Tuning a minibinder against a short chain dehydrogenase

The surface this binder covers includes a strand, the loop leading into it and a neighbouring helix, with a mix of nonpolar and charged side chains. It belongs to a short chain dehydrogenase from Actinomycetes, and the sequence shown may be just one domain of the enzyme.

Target: MLLGLLADGNDPRVVTVSSANHRQGRLYFDDLSGERTYSPMRFYNQSKFANAVFGWELHRRLTAAGSPVRSLLAHPGYTATGLQTSAPVGMVKMVFGRILIPLAQTPDQGALPQLYAATAPEVESGQFFGPDGMGELRGSPKRVRLSPAAADAETGRRLWELSERLTAVRFAIE

Starting minibinder, 73 residues: MAKRKLEVKKLSPGLVEITVTTSSGKVYRFIGISPKGNAYDALQNNIIAHPSPSPEDRKEVVEMLLEAIRRDR

Structure prediction before any mutation:
Amino acid sequence: MLLGLLADGNDPRVVTVSSANHRQGRLYFDDLSGERTYSPMRFYNQSKFANAVFGWELHRRLTAAGSPVRSLLAHPGYTATGLQTSAPVGMVKMVFGRILIPLAQTPDQGALPQLYAATAPEVESGQFFGPDGMGELRGSPKRVRLSPAAADAETGRRLWELSERLTAVRFAIE
Amino acid sequence: MAKRKLEVKKLSPGLVEITVTTSSGKVYRFIGISPKGNAYDALQNNIIAHPSPSPEDRKEVVEMLLEAIRRDR
Repeated sequence: MLLGLLADGNDPRVVTVSSANHRQGRLYFDDLSGERTYSPMRFYNQSKFANAVFGWELHRRLTAAGSPVRSLLAHPGYTATGLQTSAPVGMVKMVFGRILIPLAQTPDQGALPQLYAATAPEVESGQFFGPDGMGELRGSPKRVRLSPAAADAETGRRLWELSERLTAVRFAIE
Repeated sequence: MAKRKLEVKKLSPGLVEITVTTSSGKVYRFIGISPKGNAYDALQNNIIAHPSPSPEDRKEVVEMLLEAIRRDR
């Protein structure tokens, strides 16, 4: 449905939101639900890694099809929303809330990379944007590096096919 | 000069379309996942944008979207 809307649009873009933490994530195809290993941070990192893989795989498939649609990635940096993924222990949670949250960007500042990817005329399909400051934590939108693991073609293929099976939807790209 | 406006339309549960009309009169659409049904949520998540703003309108579009984020907090 949304891909059909893109085919009718003029100069369309898809922006997939990930995290700097995607670089610490992996896809555990044998334990996607976490039934074997409990770790809230591992699940968060996996979800953001999966978003990065998906946005890159979409870019690859659109490019191969000769589509004018740009697939871009962005992450907001260090925001209060992005840091609300749980620290499971009380002392870590207390430090997080008292020290780390005050350093977080406001939601509108954290949206700048997504809005740059969605609006700027100079962006190219496959590019990833995040804050320009130290550690990609805060700042103005800048092109940042996608994890090589997220760009792995076999990983992208596996995620794409799994997503089609789990949703019972074929994602047609022409 | 055209009257600028930003409209939010629910397309389905958890999915909204944000329509931005700039002072030039051009219309730009942003579709996002929005559990709360507002612009704030939609712009924090995956976004589909069409058409891409002209260079002349981009600054106004970004400013209007940022205002909507601040308003909806």

All structures and binding effects here are model predictions, and none is an experimental finding. In each round, a script makes one or more substitutions in the best binder so far, called the reference.

Round 1. Is L15H predicted to outperform the reference at binding?

Result: No, they are predicted to perform alike. Leu15, on the binder's second strand, only grazes the target's Leu2, and histidine makes no lasting contact. There seems little to lose here, and the starting design remains the reference.

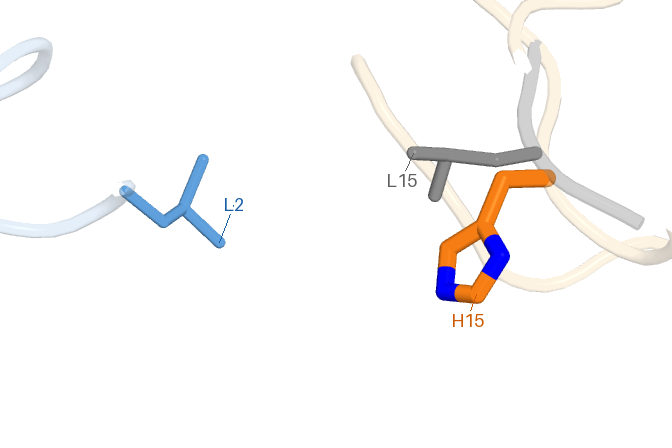
L15H near the target's Leu2, with the old side chain gray, the new one orange and target residues blue. Dashes in these pictures mark polar contacts in a single prediction; the text follows the consensus of the predictions, so the two can differ.

Round 2. Do the predictions make R73Q a priority when choosing binders to make?

Result: Yes, predicted binding rises, and R73Q is carried forward. The binder's last residue, Arg73, brushes the target's Thr106 and Pro107, while the shorter, neutral glutamine has no steady contact in this model. The contacts do not explain the gain.

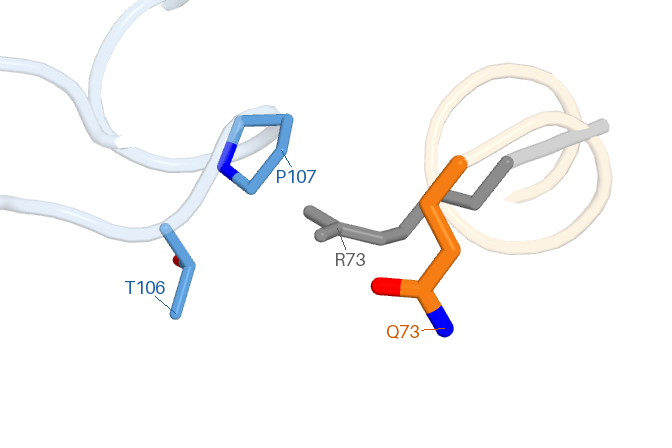
R73Q beside the target's Thr106 and Pro107.

Round 3. In what direction, if any, would Y40L+P51S move predicted binding?

Result: Upward, and both substitutions join the reference. On the binder's first helix, Leu40 rests against the target's Pro107 as tyrosine did. In the binder's interface loop, Pro51 lay against the target's Asn10, whereas serine only skims Gly9 and Asn10.

Binder His50 gains hydrogen bonds to the target's Asp8 and the Asn10 backbone, and binder Ser52 gives up some of its bonding to Asp11 while reaching the Ala118 backbone. Removing a rigid proline may let the loop resettle, but neither substitution is tested alone.

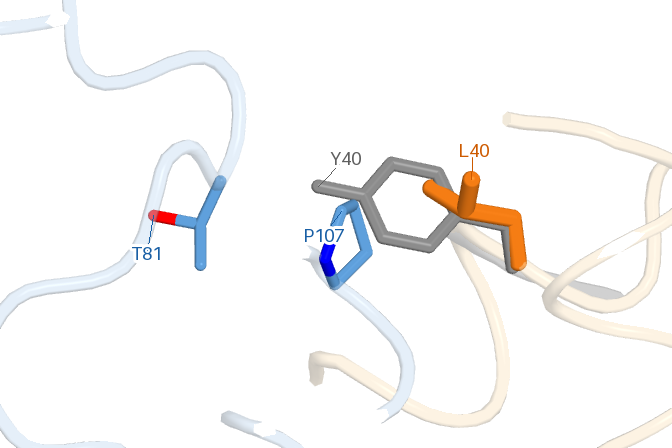
Y40L with the target's Thr81 and Pro107.

Round 4. Is L66I expected to bind better or worse than the reference?

Result: Neither; the prediction is about the same, so leucine stays. From the binder's second helix, Leu66 touches the target's Asp108, Leu112 and Leu115. Isoleucine keeps only the leucine contacts, which suggests that this nonpolar packing is the useful part.

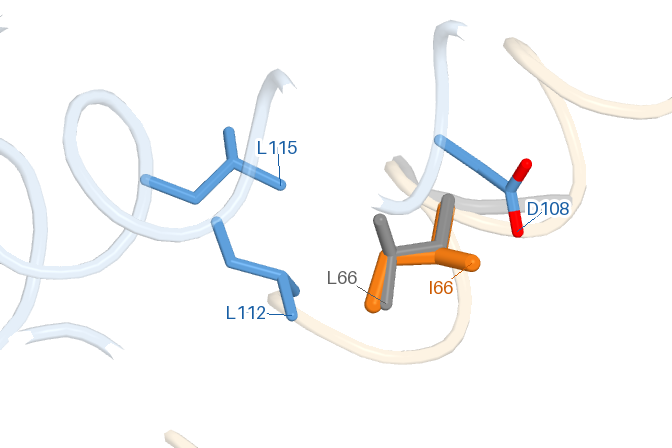
L66I facing the target's Asp108, Leu112 and Leu115.

Round 5. If I48P were made, would predicted binding suffer?

Result: Yes, predicted binding falls steeply, and Ile48 stays. This binder loop residue lies against the target's Leu2, and proline touches both Leu2 and Leu6, so lost contacts are no explanation. Its neighbours, binder Ile47 and Ala49, form backbone hydrogen bonds with the target's strand. Proline restricts the backbone and has no amide hydrogen, so it may strain that pairing.

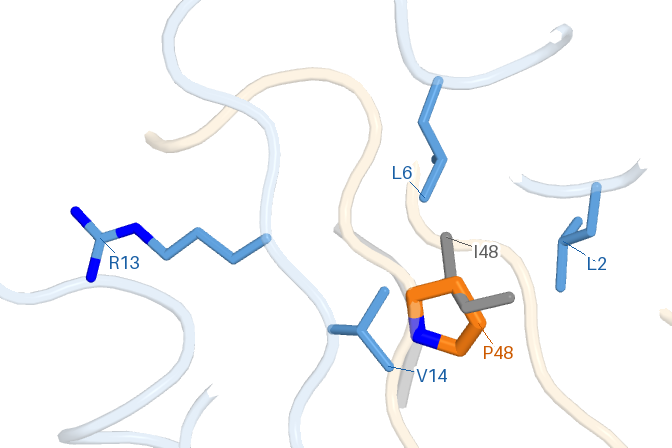
I48P among the target's Leu2, Leu6, Arg13 and Val14.

Round 6. Would the model prefer H50F+Q73R over the reference for engaging the target?

Result: No, the reference is predicted to bind better and is kept. Binder Phe50 holds the backbone bond to the target's Asn10 and meets Leu6, but loses histidine's hydrogen bond to Asp8 and its contact with Gly9. Binder Gln73, which in this reference hydrogen-bonds to the target's Asp108, becomes an arginine that forms a salt bridge there. Either substitution could be responsible, though arginine also fared worse in round 2.

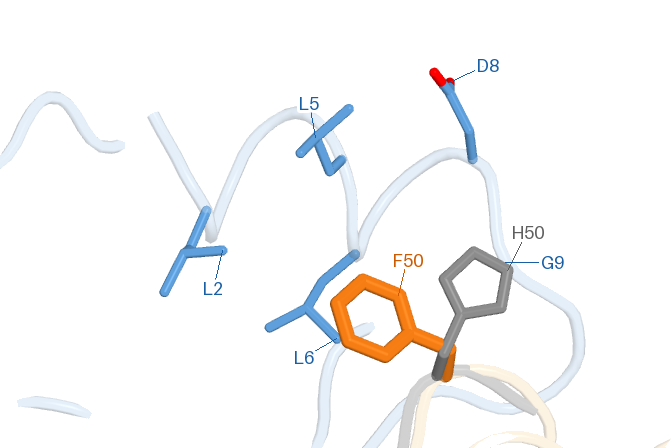
H50F near the target's Leu2, Leu5, Leu6, Asp8 and Gly9.

Round 7. Is L43V predicted to outperform the reference?

Result: No, the two come out alike in the prediction, and Leu43 stays. This leucine on the binder's first helix lightly touches the target's Ala111, Gln114 and Leu115. Valine sits more firmly against Ala111 and Leu115, but either nonpolar side chain appears adequate.

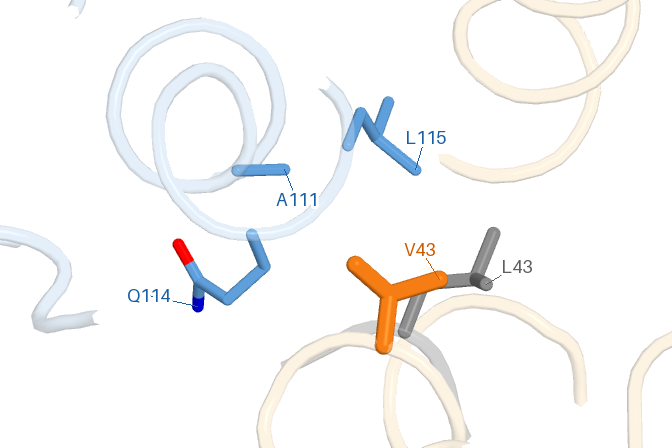
L43V opposite the target's Ala111, Gln114 and Leu115.

Round 8. Going by the predictions, should N46H+P53A be prioritized?

Result: No, predicted binding falls, and the pair is dropped. In the binder loop, His46 keeps asparagine's contact with the target's Thr16 and its bond to the Val17 backbone, and adds packing on Val17. Binder Ala53 exchanges proline's packing against the target's Thr119 for a backbone hydrogen bond. Between them, binder His50 and Ser52 lose bonds to the target's Asp8, Asn10 and Asp11, so the loop may be seated less well.

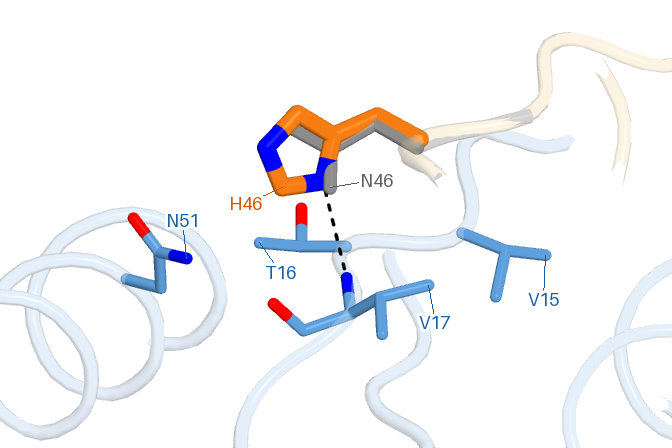
N46H with the target's Val15, Thr16, Val17 and Asn51.

Round 9. Which way, if at all, would A49I+R58M move predicted binding?

Result: Downward, so the reference stands. Binder Ile49 keeps alanine's backbone bond to the target's Arg13 and adds packing against Arg13 and Ala118. On the binder's second helix, Arg58 hydrogen-bonds to the target's Thr119 and touches Ala120, while methionine merely rests on Thr119. Losing the polar group is a plausible cost, though the effects cannot be separated.

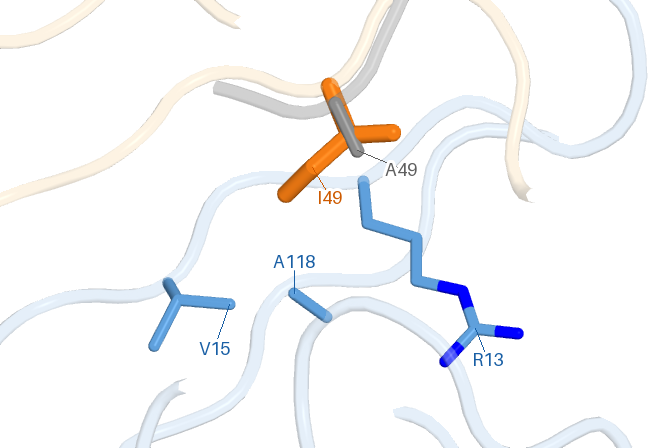
A49I beside the target's Arg13, Val15 and Ala118.

Round 10. Is Q44L+N46G+H50R expected to bind better or worse than the reference?

Result: It is predicted to bind better, and all three are carried forward. On the binder's first helix, Gln44 touched the target's Thr81, whereas leucine settles against Pro107 and Ala111, a natural nonpolar match. Binder Gly46 gives up the bond to the target's Val17, and binder Arg50 trades histidine's hydrogen bonds for glancing contacts.

Binder Ile47 and Ile48 also gain packing against the target's Ala118 and Val14, respectively. Better nonpolar fit may outweigh the lost bonds, but the credit belongs to the set.

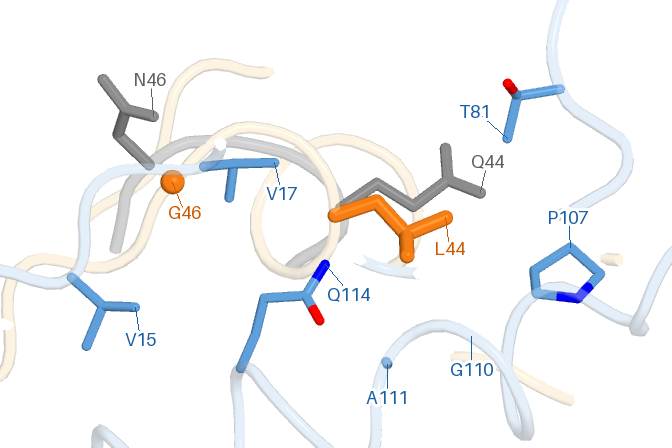
Q44L and N46G with the target's Val15, Val17, Thr81, Pro107, Gly110, Ala111 and Gln114.

Round 11. Would predicted binding suffer with A49E?

Result: No, it is predicted to hold steady, and Ala49 stays. Glutamate keeps the backbone bond to the target's Arg13, adds a salt bridge to it and touches Ala118. Binder Leu44, however, loses its packing on the target's Pro107 and Ala111. That loss, or the cost of stripping water from the charges, may cancel any benefit.

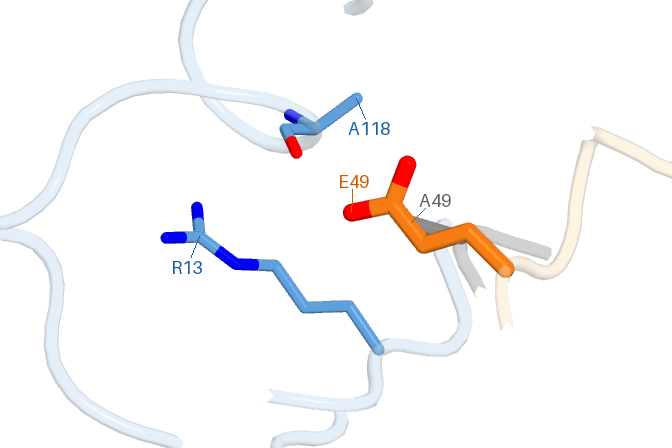
A49E next to the target's Arg13 and Ala118.

Round 12. Would the model favor R50T+P53E+R58A over the reference?

Result: No, the reference has the better predicted binding and is retained. Where binder Arg50 skimmed the target's loop, threonine bonds to the Arg13 backbone and touches Ala118. Binder Glu53 leaves the target's Thr119 for Asn10, and binder Ala58 cannot hydrogen-bond to Thr119. The backbone bond from binder Ile47 to the target's Val15 also disappears, suggesting that the loop has slipped along the strand.

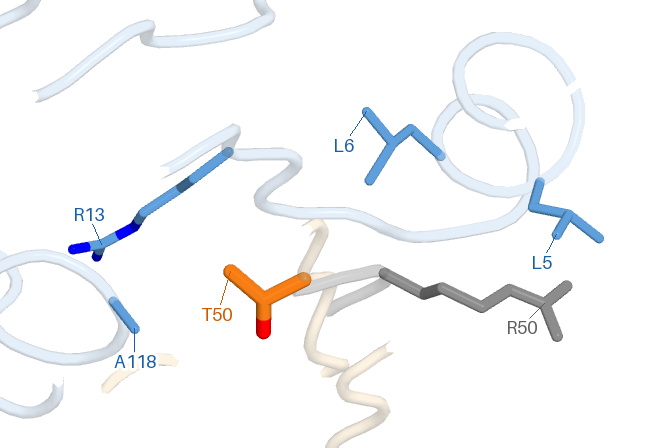
R50T with the target's Leu5, Leu6, Arg13 and Ala118.

Round 13. Does Q73N outperform the reference in predicted binding?

Result: No, they are predicted to perform alike, and glutamine stays. The shorter asparagine still touches the target's Pro107 but loses glutamine's contact and hydrogen bond with Asp108. That bond from the binder's tail therefore seems dispensable.

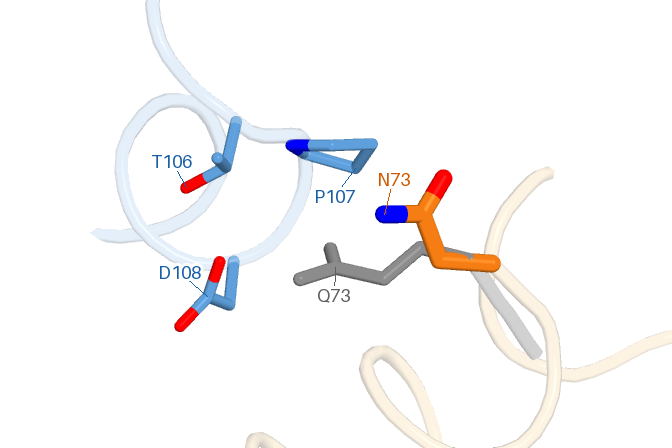
Q73N beside the target's Thr106, Pro107 and Asp108.

Round 14. Do the predictions argue for prioritizing L43R+R50Y+R58Q?

Result: No, predicted binding drops sharply, and none is kept. Binder Arg43 moves from leucine's light contacts to the target's Pro107 and Ala111, which binder Leu44 vacates. Binder Tyr50 meets the target's Leu5 and bonds to the Asn10 backbone, while binder Gln58 stays near Thr119 without arginine's hydrogen bond. A charge displacing leucine from a nonpolar patch is one likely cost, but is not isolated.

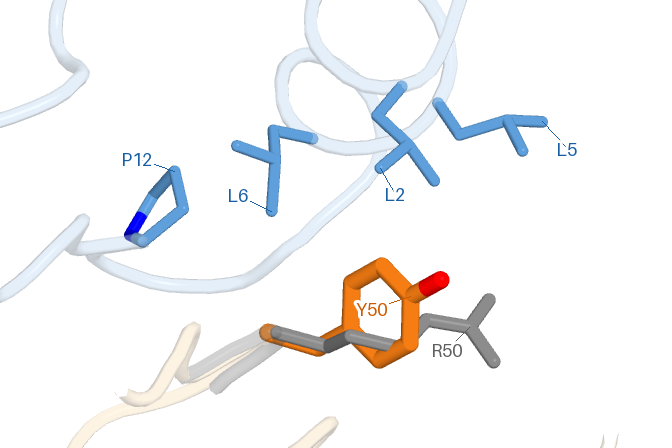
R50Y near the target's Leu2, Leu5, Leu6 and Pro12.

Round 15. In what direction, if any, would L43V+L66R+Q73L shift predicted binding?

Result: Downward, leaving the reference unchanged. Binder Val43 packs as in round 7, where it made little difference. Binder Arg66 gains a salt bridge to the target's Asp108 but loses leucine's contact with Leu115, and binder Leu73 touches only Pro107. Since shortening residue 73 was tolerated, suspicion falls on placing a charge beside the target's leucines, though this remains an inference.

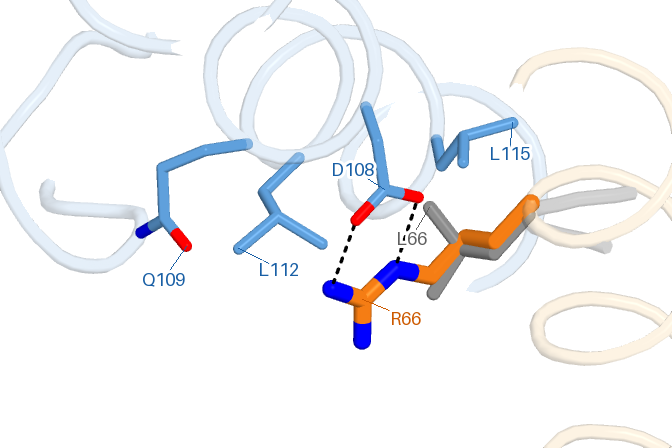
L66R facing the target's Asp108, Gln109, Leu112 and Leu115.

Round 16. Is I47P expected to bind better or worse than the reference?

Result: Better, according to the prediction, and it becomes the reference. Binder Ile47 leans on the target's Gln114 and Ala118, whereas proline packs against Val15. The backbone bond to Val15 survives, which proline can manage through its carbonyl oxygen. Binder Leu43 and Leu44 also gain contacts with the target's Leu115 and Gly110, though Leu44 leaves Pro107. The ring may hold the loop in a shape suited to the strand.

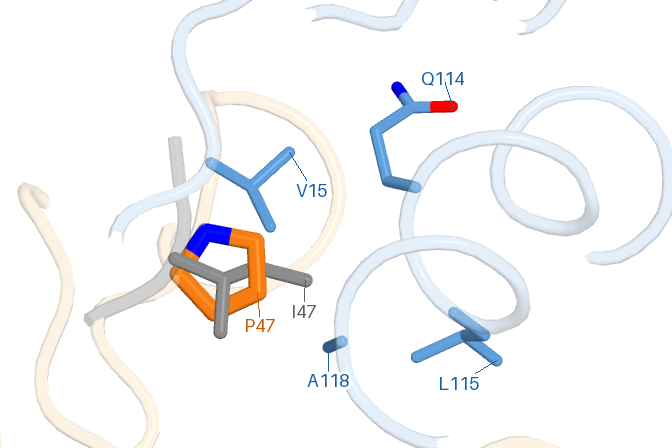
I47P among the target's Val15, Gln114, Leu115 and Ala118.

Round 17. If A49L were made, would predicted binding suffer?

Result: No, it is expected to hold steady, and alanine stays. Leucine keeps the backbone bond to the target's Arg13 and adds contact with Ala118. Together with A49E, this suggests that binder position 49 contributes mainly through its backbone.

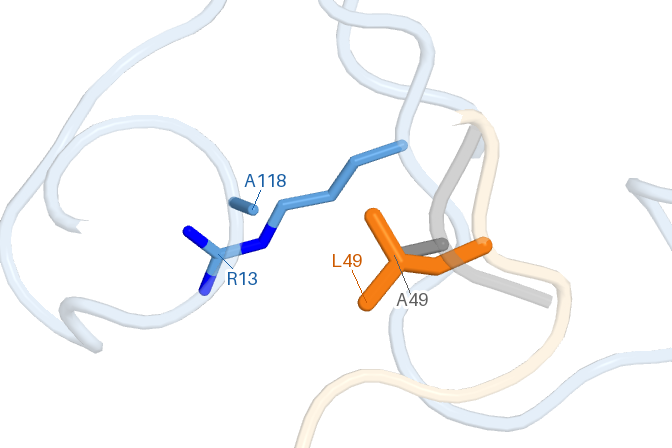
A49L beside the target's Arg13 and Ala118.

Round 18. Would the model prefer P47E over the reference?

Result: No, the reference is predicted to bind far better and keeps its proline. Glutamate retains the backbone bond to the target's Val15 but loses the packing against it, and binder Leu43 and Leu44 lose their contacts with Leu115 and Gly110. A charge probably sits poorly in a spot that accommodates nonpolar isoleucine and proline.

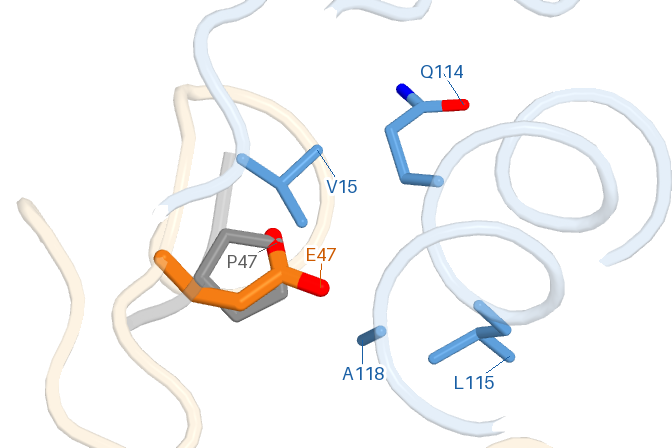
P47E with the target's Val15, Gln114, Leu115 and Ala118.

The best design is the one from round 16, carrying Y40L+Q44L+N46G+I47P+H50R+P51S+R73Q. It is predicted to bind far better than the start, with a confidently modelled interface.

Final minibinder: MAKRKLEVKKLSPGLVEITVTTSSGKVYRFIGISPKGNALDALLNGPIARSSPSPEDRKEVVEMLLEAIRRDQ

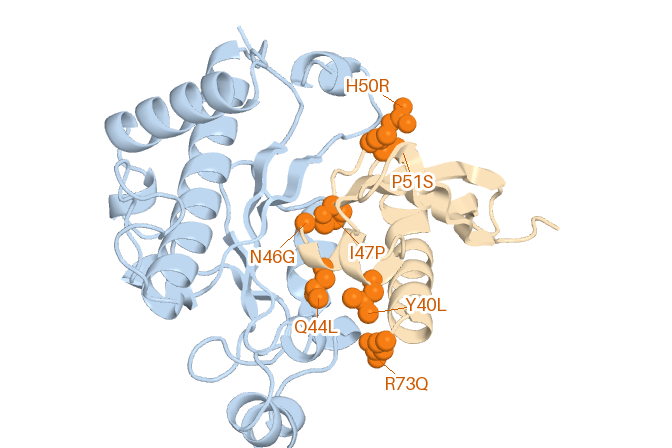
The whole final complex, with the target pale blue, the binder pale orange and side chains that differ from the start as orange spheres.

Against this target, the predictions favor a binder loop that pairs with the strand, through backbone bonds from position 47 to Val15 and from 49 to Arg13. Proline is the best residue tried at 47, isoleucine at 48 covers the target's Leu6 and Val14, and alanine is enough at 49. Binder Ser52 continues the hydrogen bonding along the target's Asn10, Asp11 and Arg13.

Along the target helix from Pro107 to Leu115, the favored design presents nonpolar side chains at binder positions 40, 43, 44, 65, 66 and 69. Polar contacts flank them, with binder Arg70 meeting the target's Asp108 and binder Arg58 meeting Thr119, next to Pro53. Every variant replacing Arg58 or Pro53 fares worse, though always alongside other substitutions. At 73, a neutral amide is favored over arginine.

The clearest things to avoid are proline at binder position 48 and glutamate at 47, with weaker evidence against arginine at 43 or 66. An added salt bridge is no sure gain, as none of the variants introducing one improves predicted binding.